Substitutions in a nanobody against an Anaerococcus DNA-packaging protein

The target, a DNA-packaging protein from Anaerococcus or possibly one domain of it: MKNAEKIDSLTTLVKQREGILNSVQDEYIKAIVEGVIKELEKQHGISVNLDDMDIFMLIVDMASFRYSNRDSIEGFPKHLEYRLRNFYINKSNDIEGE

The starting nanobody binder, numbered sequentially along its chain: QVQLQESGGGLVQAGGSLRVSCAASGRTSSIEATAWFRQAPGKEREFLAAMTLYELFVYGDSVRGRFTISRDYAKNSVDLQLDGLRPEDTAVYYCAAYVPLGRRSSYGTEKYWGQGTQVTVSS

All structures and binding changes here were predicted by computer, and none was measured.

The first candidate carried Tyr98Trp, Ser105Arg and Thr109Ile, all in the binder's CDR3. The starting design had no reliable placement on the target, so the old residues had no known partners. The candidate ranked worse, and the start remained the incumbent. The larger side chains produced no trustworthy pose either, leaving no contacts to explain the drop.

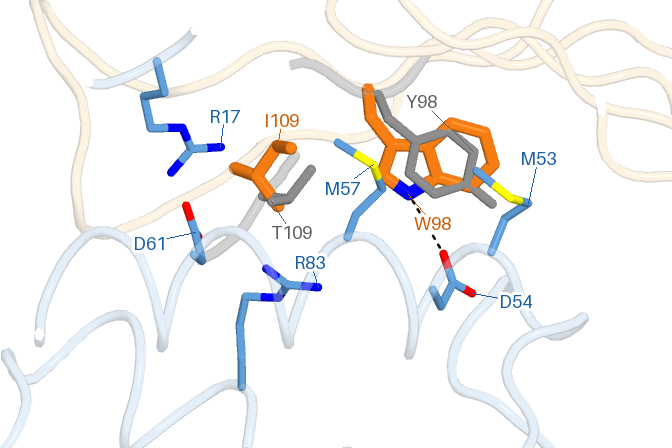
Tyr98Trp and Thr109Ile are overlaid near target Met53, Asp54, Met57 and Asp61, with old side chains in gray, new ones in orange and target residues in blue. Dashes in these pictures mark polar contacts in a single prediction; a bond that most other predictions lack is treated as absent in the text.

Next came Tyr54Arg in CDR2, where the tyrosine likewise had no dependable contacts. Predicted binding was far stronger, and this candidate became the incumbent. The nanobody now had a defined pose, with Arg54 lying against target Gln16 and hydrogen bonding to its backbone. Arginine's long, flexible side chain, tipped with hydrogen bond donors, may have suited this polar spot better than a rigid ring.

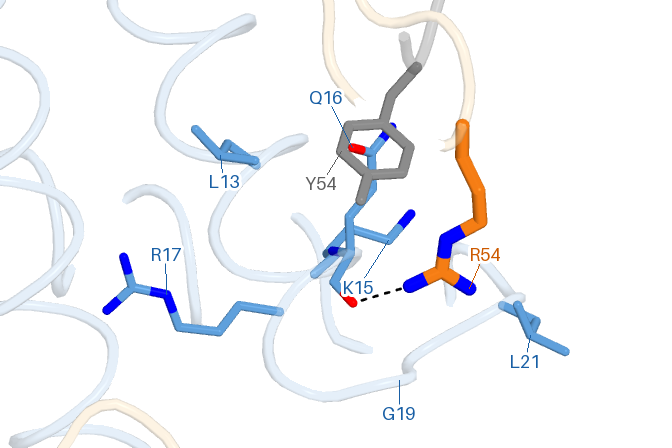
Tyr54Arg is shown with target Leu13, Lys15, Gln16 and Arg17.

Thr52Ser and Leu56Ile in CDR2 were then combined with Ser105Thr in CDR3. Thr52 had rested on target Leu13 and hydrogen bonded to Gln16, Leu56 had covered target Ser9, Thr12 and Leu13, and Ser105 had no stable partner. The candidate underperformed in silico and was dropped. Ser52 kept the hydrogen bond, but neither it nor Ile56 reached Leu13, and Thr105 stayed free. Binder Tyr59 and Asp61 also let go of target Lys6 and Lys2. Despite new hydrogen bonds elsewhere, uncovering the hydrophobic Leu13 was a plausible cost.

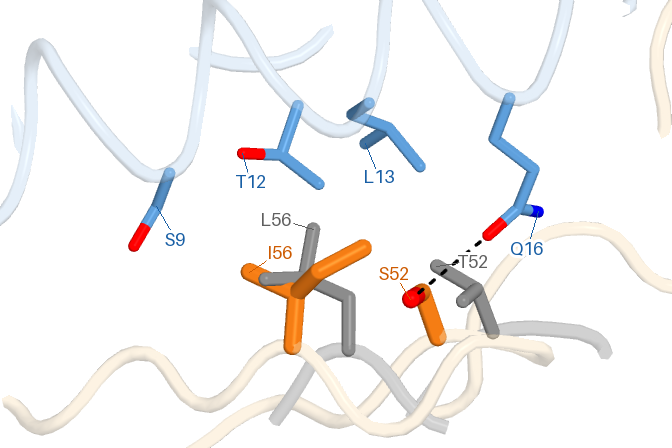
Leu56Ile and Thr52Ser are shown with target Ser9, Thr12, Leu13 and Gln16.

Another candidate joined Arg54Leu to Gly108Ile and Thr109Glu in CDR3. Arg54 had held target Gln16, Gly108 had grazed target Asp61 and Arg83, and Thr109 had hydrogen bonded to target Arg17 and Asp61. It ranked far lower than the incumbent, and no reliable pose remained. Leucine could not supply arginine's hydrogen bond, and glutamate would have brought negative charge toward target Asp61, but the three effects could not be separated.

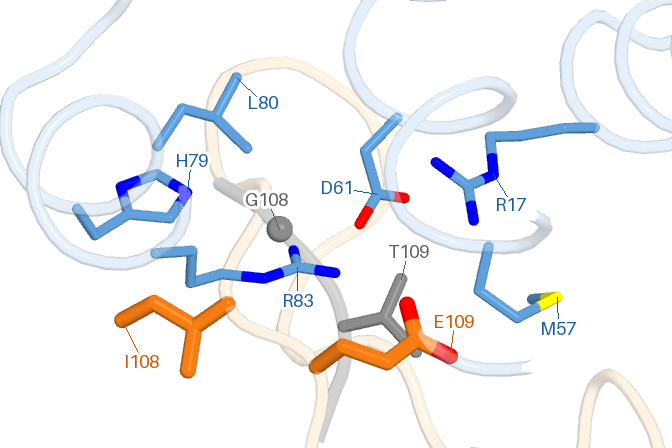
Thr109Glu and Gly108Ile are shown with target Arg17, Asp61, His79 and Arg83.

Ser106Thr added a methyl group at a CDR3 position with no lasting target contact. Predicted affinity was essentially unchanged, so the incumbent stayed. Thr106 only brushed target Asp61, which suggested that this position lay at the margin of the interface.

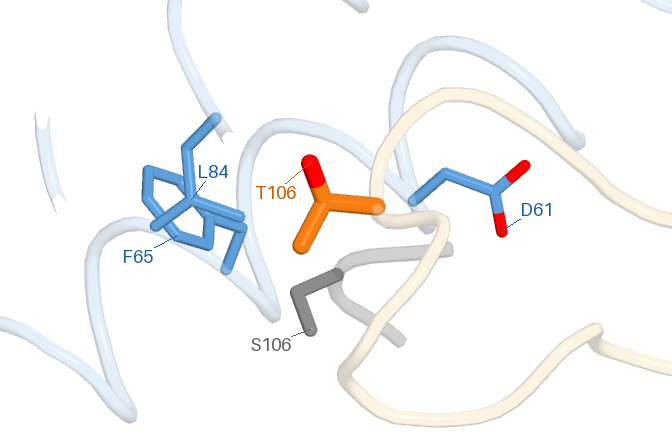
Ser106Thr is overlaid near target Asp61, Phe65 and Leu84.

Tyr98Leu, Ser105Glu and Tyr107Glu were tried together in CDR3. Tyr98 had lain across target Met53 and Met57, Ser105 had been free, and Tyr107 had just reached target His79. Predicted binding was much weaker, and the model could no longer place the nanobody with confidence. Methionines pack well against aromatic rings, so losing Tyr98 may have hurt, as may adding two acids near target Asp61.

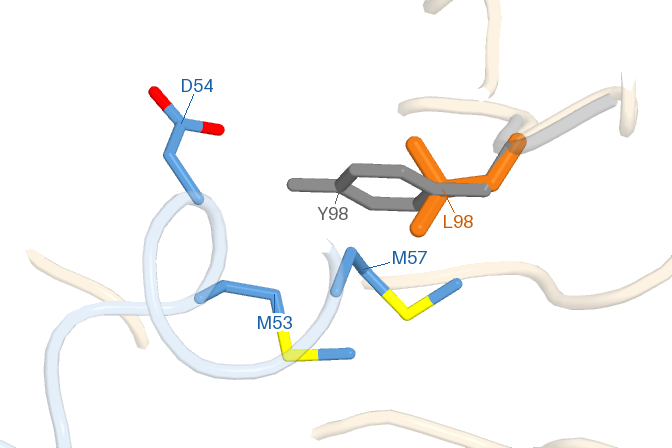
Tyr98Leu is overlaid on the incumbent's pose near target Met53, Asp54 and Met57.

In CDR1, Glu32Trp replaced a residue that had touched target Leu13 and formed a salt bridge with Arg17. This candidate ranked far worse. Trp32 lay against target Leu13, Arg17 and Met57, but the salt bridge was gone, and binder Tyr59 and Asp61 lost their hold on target Lys6 and Lys2. Extra nonpolar contact apparently could not replace the charge pair, and the bulky ring may have nudged the binder out of position.

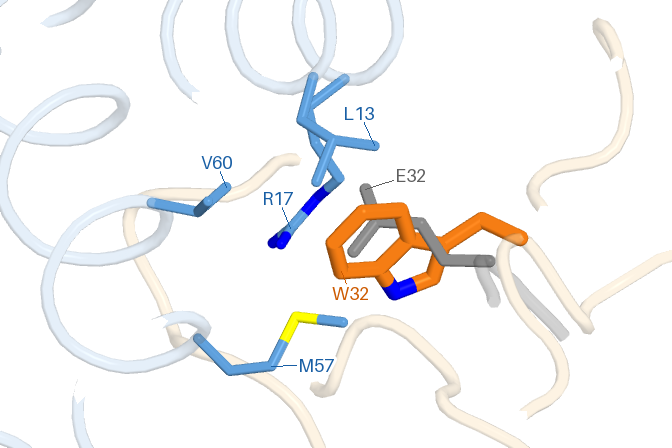
Glu32Trp is shown with target Leu13, Arg17, Met57 and Val60.

The following candidate combined Arg54Ser, Tyr98Val and Tyr107Trp. The old residues had met target Gln16, the Met53 and Met57 pair and, faintly, His79, respectively. It underperformed the incumbent by a wide margin in silico and had no dependable pose. Serine and valine were probably too short to preserve the former contacts, although a contribution from the tryptophan could not be excluded.

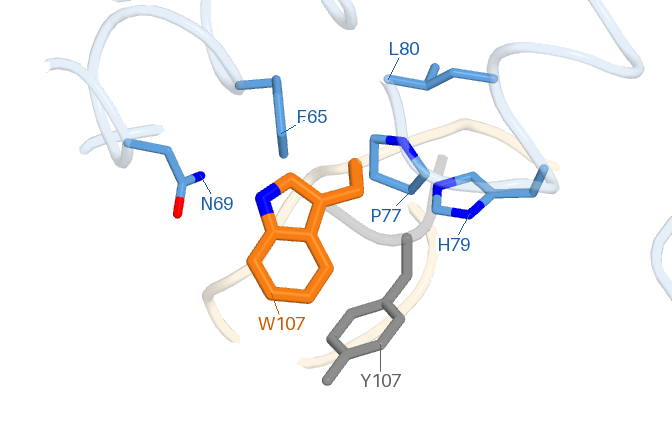
Tyr107Trp is shown with target Phe65, Pro77, His79 and Leu80.

Thr52Asp was tested alone, at the position that had packed against target Leu13 and hydrogen bonded to Gln16. Predicted affinity was far lower, and this one substitution was enough to lose the defined pose. Threonine offered both a methyl group and a hydroxyl, whereas aspartate would have put a charge, costly to strip of water, beside the leucine.

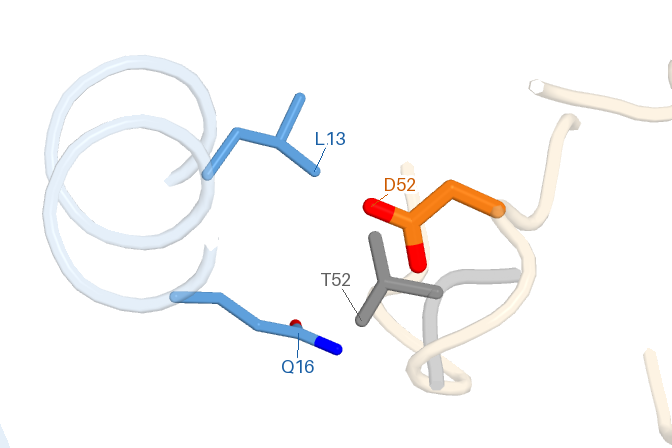
Thr52Asp is shown with target Leu13 and Gln16.

Pro100Leu changed a CDR3 residue that had made no consistent contact with the target. The candidate ranked better and took over as the incumbent. Leu100 settled against target Arg17, whose long hydrocarbon stem can serve as a packing surface. That contact, perhaps helped by a freer backbone, seemed to outweigh the loss of binder Phe37's contact with target Met53 and of Thr109's hydrogen bond to Arg17.

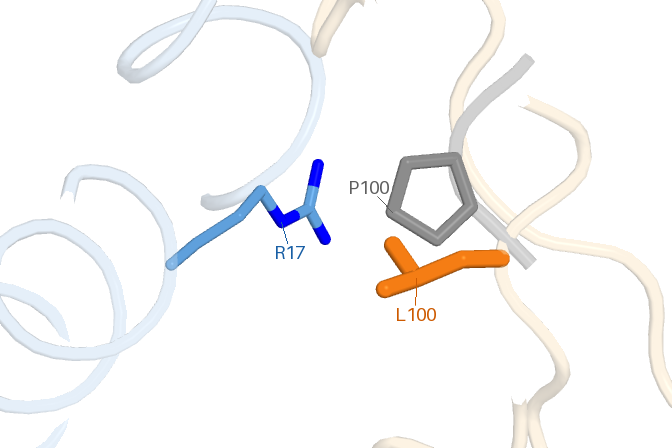
Pro100Leu is shown with target Arg17.

Leu56Ala and Tyr59Gly in CDR2 came next, along with Arg104Met in CDR3. Leu56 had covered target Ser9, Thr12 and Leu13, Tyr59's backbone had hydrogen bonded to target Lys6, and Arg104 had no regular partner. Predicted binding was weaker, and the pose shifted. Ala56 only skimmed target Met1, while Gly59 and Met104 held nothing steadily. Binder Leu53 and Glu55 found new contacts, but Glu32, Thr52 and Arg54 gave up contacts with target Leu13 or Gln16. Removing so much bulk probably unseated CDR2.

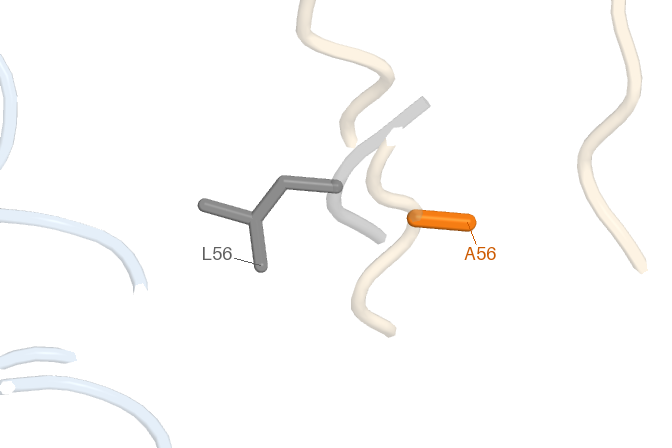
Leu56Ala is shown in an overlay, with no target residue near enough to draw.

Tyr107Leu replaced a ring that had no persistent target contact in this incumbent. The two designs ranked about level, and the substitution was not kept. Leu107 lay against target His79 and hydrogen bonded to it through the backbone, and binder Phe37 regained target Met53. These added contacts did not explain the flat result.

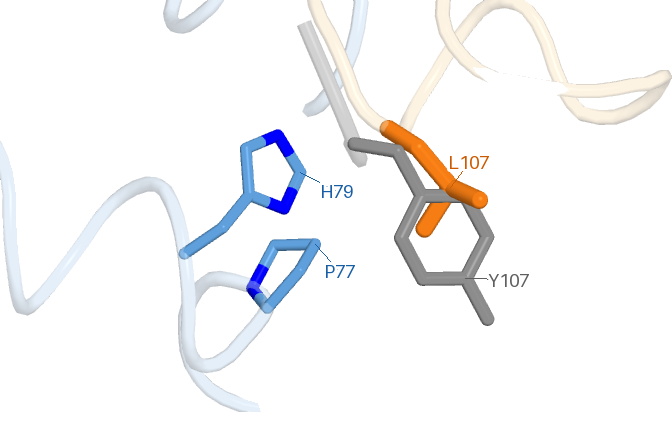
Tyr107Leu is overlaid near target Pro77 and His79.

One candidate brought together Tyr98Phe, Thr109Val and the reversion Leu100Pro. Tyr98 had packed on target Met53 and Met57 while hydrogen bonding to Asp54, Thr109 had hydrogen bonded to target Asp61, and Leu100 had leaned on target Arg17. It ranked far lower, with no credible pose. Proline had been compatible with a defined pose earlier, so suspicion fell on the other two substitutions. Each kept roughly the same shape but removed a hydroxyl that had bonded to a target aspartate.

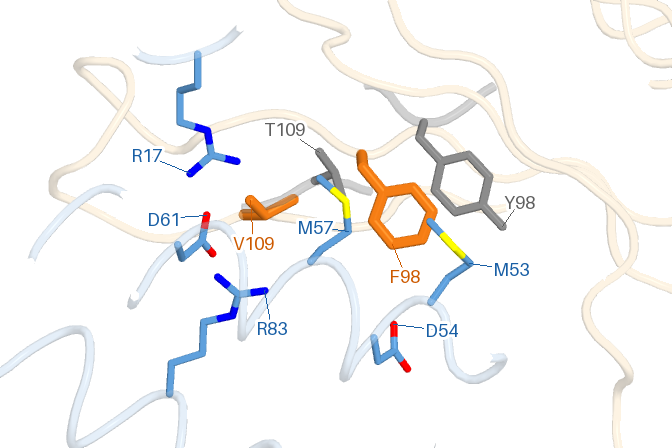
Thr109Val and Tyr98Phe are shown with target Met53, Asp54, Met57 and Asp61.

CDR2 was then altered with Thr52Tyr, Arg54Thr and Leu56Asn. Thr52 had engaged target Leu13 and Gln16, Arg54 had rested on Gln16, and Leu56 had spanned Ser9, Thr12 and Leu13. Predicted affinity fell far below the incumbent's. Tyr52 reached target Ser9 and Leu13 but made no bond to Gln16, Thr54 had no firm partner, and Asn56 hardly met Thr12. The loop seemed to have lost its close fit to the helix, even though binder Leu53 picked up target Gln16.

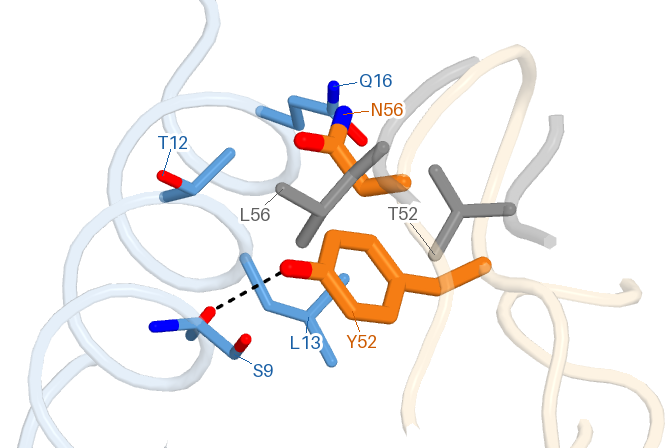
Thr52Tyr and Leu56Asn are shown with target Ser9, Thr12, Leu13 and Gln16.

Gly108Asn introduced a side chain where the glycine had lightly touched target Arg17 and Asp61. The candidate underperformed in silico. Asn108 packed against target His79, binder Tyr107 gained target Ser64, and Thr109 recovered its bond to target Arg17, so the contacts did not account for the decline. Glycine may have allowed a backbone shape that the loop needed.

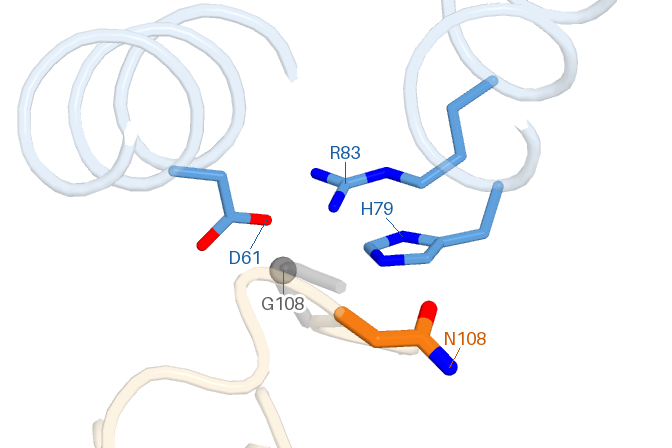
Gly108Asn is shown with target Asp61, His79 and Arg83.

Val58Ile in CDR2 was combined with Ser106Asp and Lys111Arg in CDR3. Val58 had sat against target Lys6 and Phe56, Ser106 had grazed target Phe65, and Lys111 had formed a salt bridge with target Asp54. This candidate outperformed the incumbent in silico and replaced it. Ile58 kept the same partners, Asp106 lightly touched target His79, and Arg111 both preserved the salt bridge and packed against Asp54. Binder Thr109 gained target Met57, while Tyr59 lost its bond to target Lys6. Slightly larger side chains of the same character at 58 and 111 may have filled the interface better, but no substitution was tested alone.

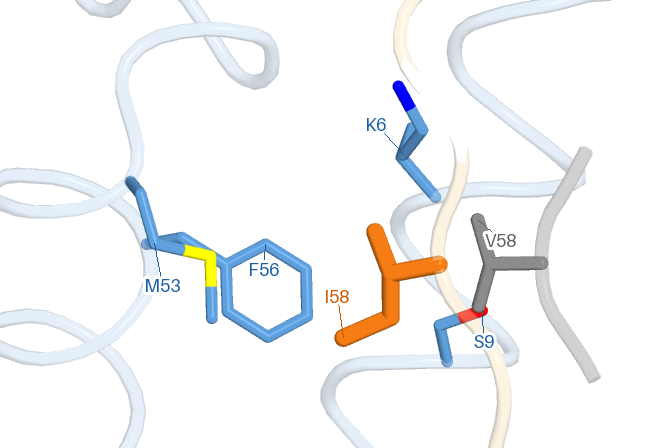
Val58Ile is shown with target Lys6, Ser9, Met53 and Phe56.

Leu56Ser, Ile58His and Arg111Ser were applied to that design. Leu56 had covered target Ser9, Thr12 and Leu13, Ile58 had met target Lys6 and Phe56, and Arg111 had paired with target Asp54. Predicted binding was far weaker. Ser56 hydrogen bonded to Ser9 and touched Thr12 but left Leu13, His58 kept the old partners, and Ser111 lost Asp54. Binder Tyr98 also lost its bond to Asp54, and Thr52 its bond to target Gln16. New contacts from binder Leu53 and Arg54 apparently could not offset the missing salt bridge and hydrophobic cover.

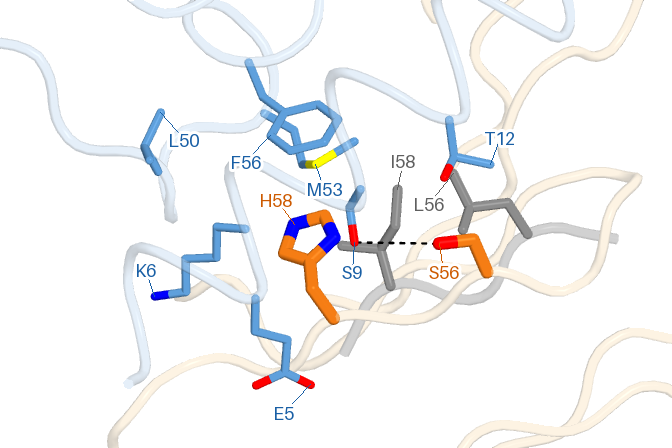
Ile58His and Leu56Ser are shown with target Lys6, Ser9, Thr12 and Phe56.

The best design overall carried Tyr54Arg, Val58Ile, Pro100Leu, Ser106Asp and Lys111Arg. It ranked far better than the start and had a confidently predicted interface. Its sequence was: QVQLQESGGGLVQAGGSLRVSCAASGRTSSIEATAWFRQAPGKEREFLAAMTLRELFIYGDSVRGRFTISRDYAKNSVDLQLDGLRPEDTAVYYCAAYVLLGRRSDYGTERYWGQGTQVTVSS

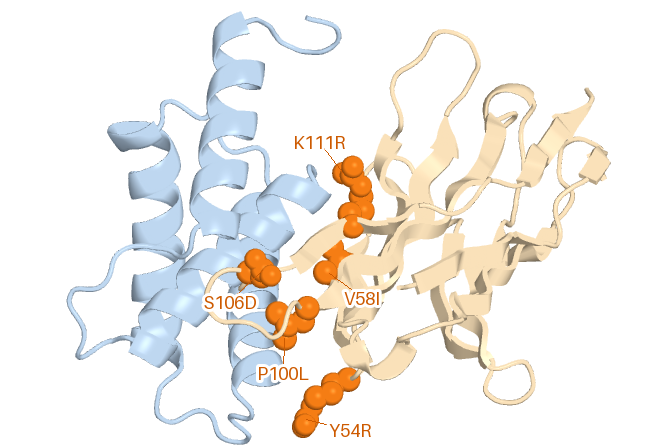
The final complex is shown with the target in pale blue, the binder in pale orange and the substituted side chains as orange spheres.

Along the target helix from Lys6 to Arg17, the predictions favored arginine at binder position 54 against Gln16, a small side chain with both methyl and hydroxyl at 52, and leucine at 56 to help cover Leu13. They also favored an acid at 32 to pair with Arg17 and leucine at 100 to pack on it. Single substitutions supported 32, 52, 54 and 100, while the case for 56 came from combinations.

On the neighboring helix, the favored designs set hydrophobic residues at binder positions 37, 47, 50 and 58 against target Met53 and Phe56, with tyrosine at 98 over Met53 and Met57. The target's aspartates took polar partners: Tyr98 and a positive residue at 111 for Asp54, and Thr109 for Asp61. Position 106 tolerated change, as did 107 when given leucine, although Tyr107 met target Arg17, Asp61, Phe65 and Pro77 in the final model.

The predictions disfavored charge at 52, tryptophan at 32, replacing Gly108, and combinations that shortened 54 or 56 or removed the hydroxyls at 98 and 109. Additional contacts did not reliably raise predicted affinity, especially when they came at the expense of an existing salt bridge or close hydrophobic fit.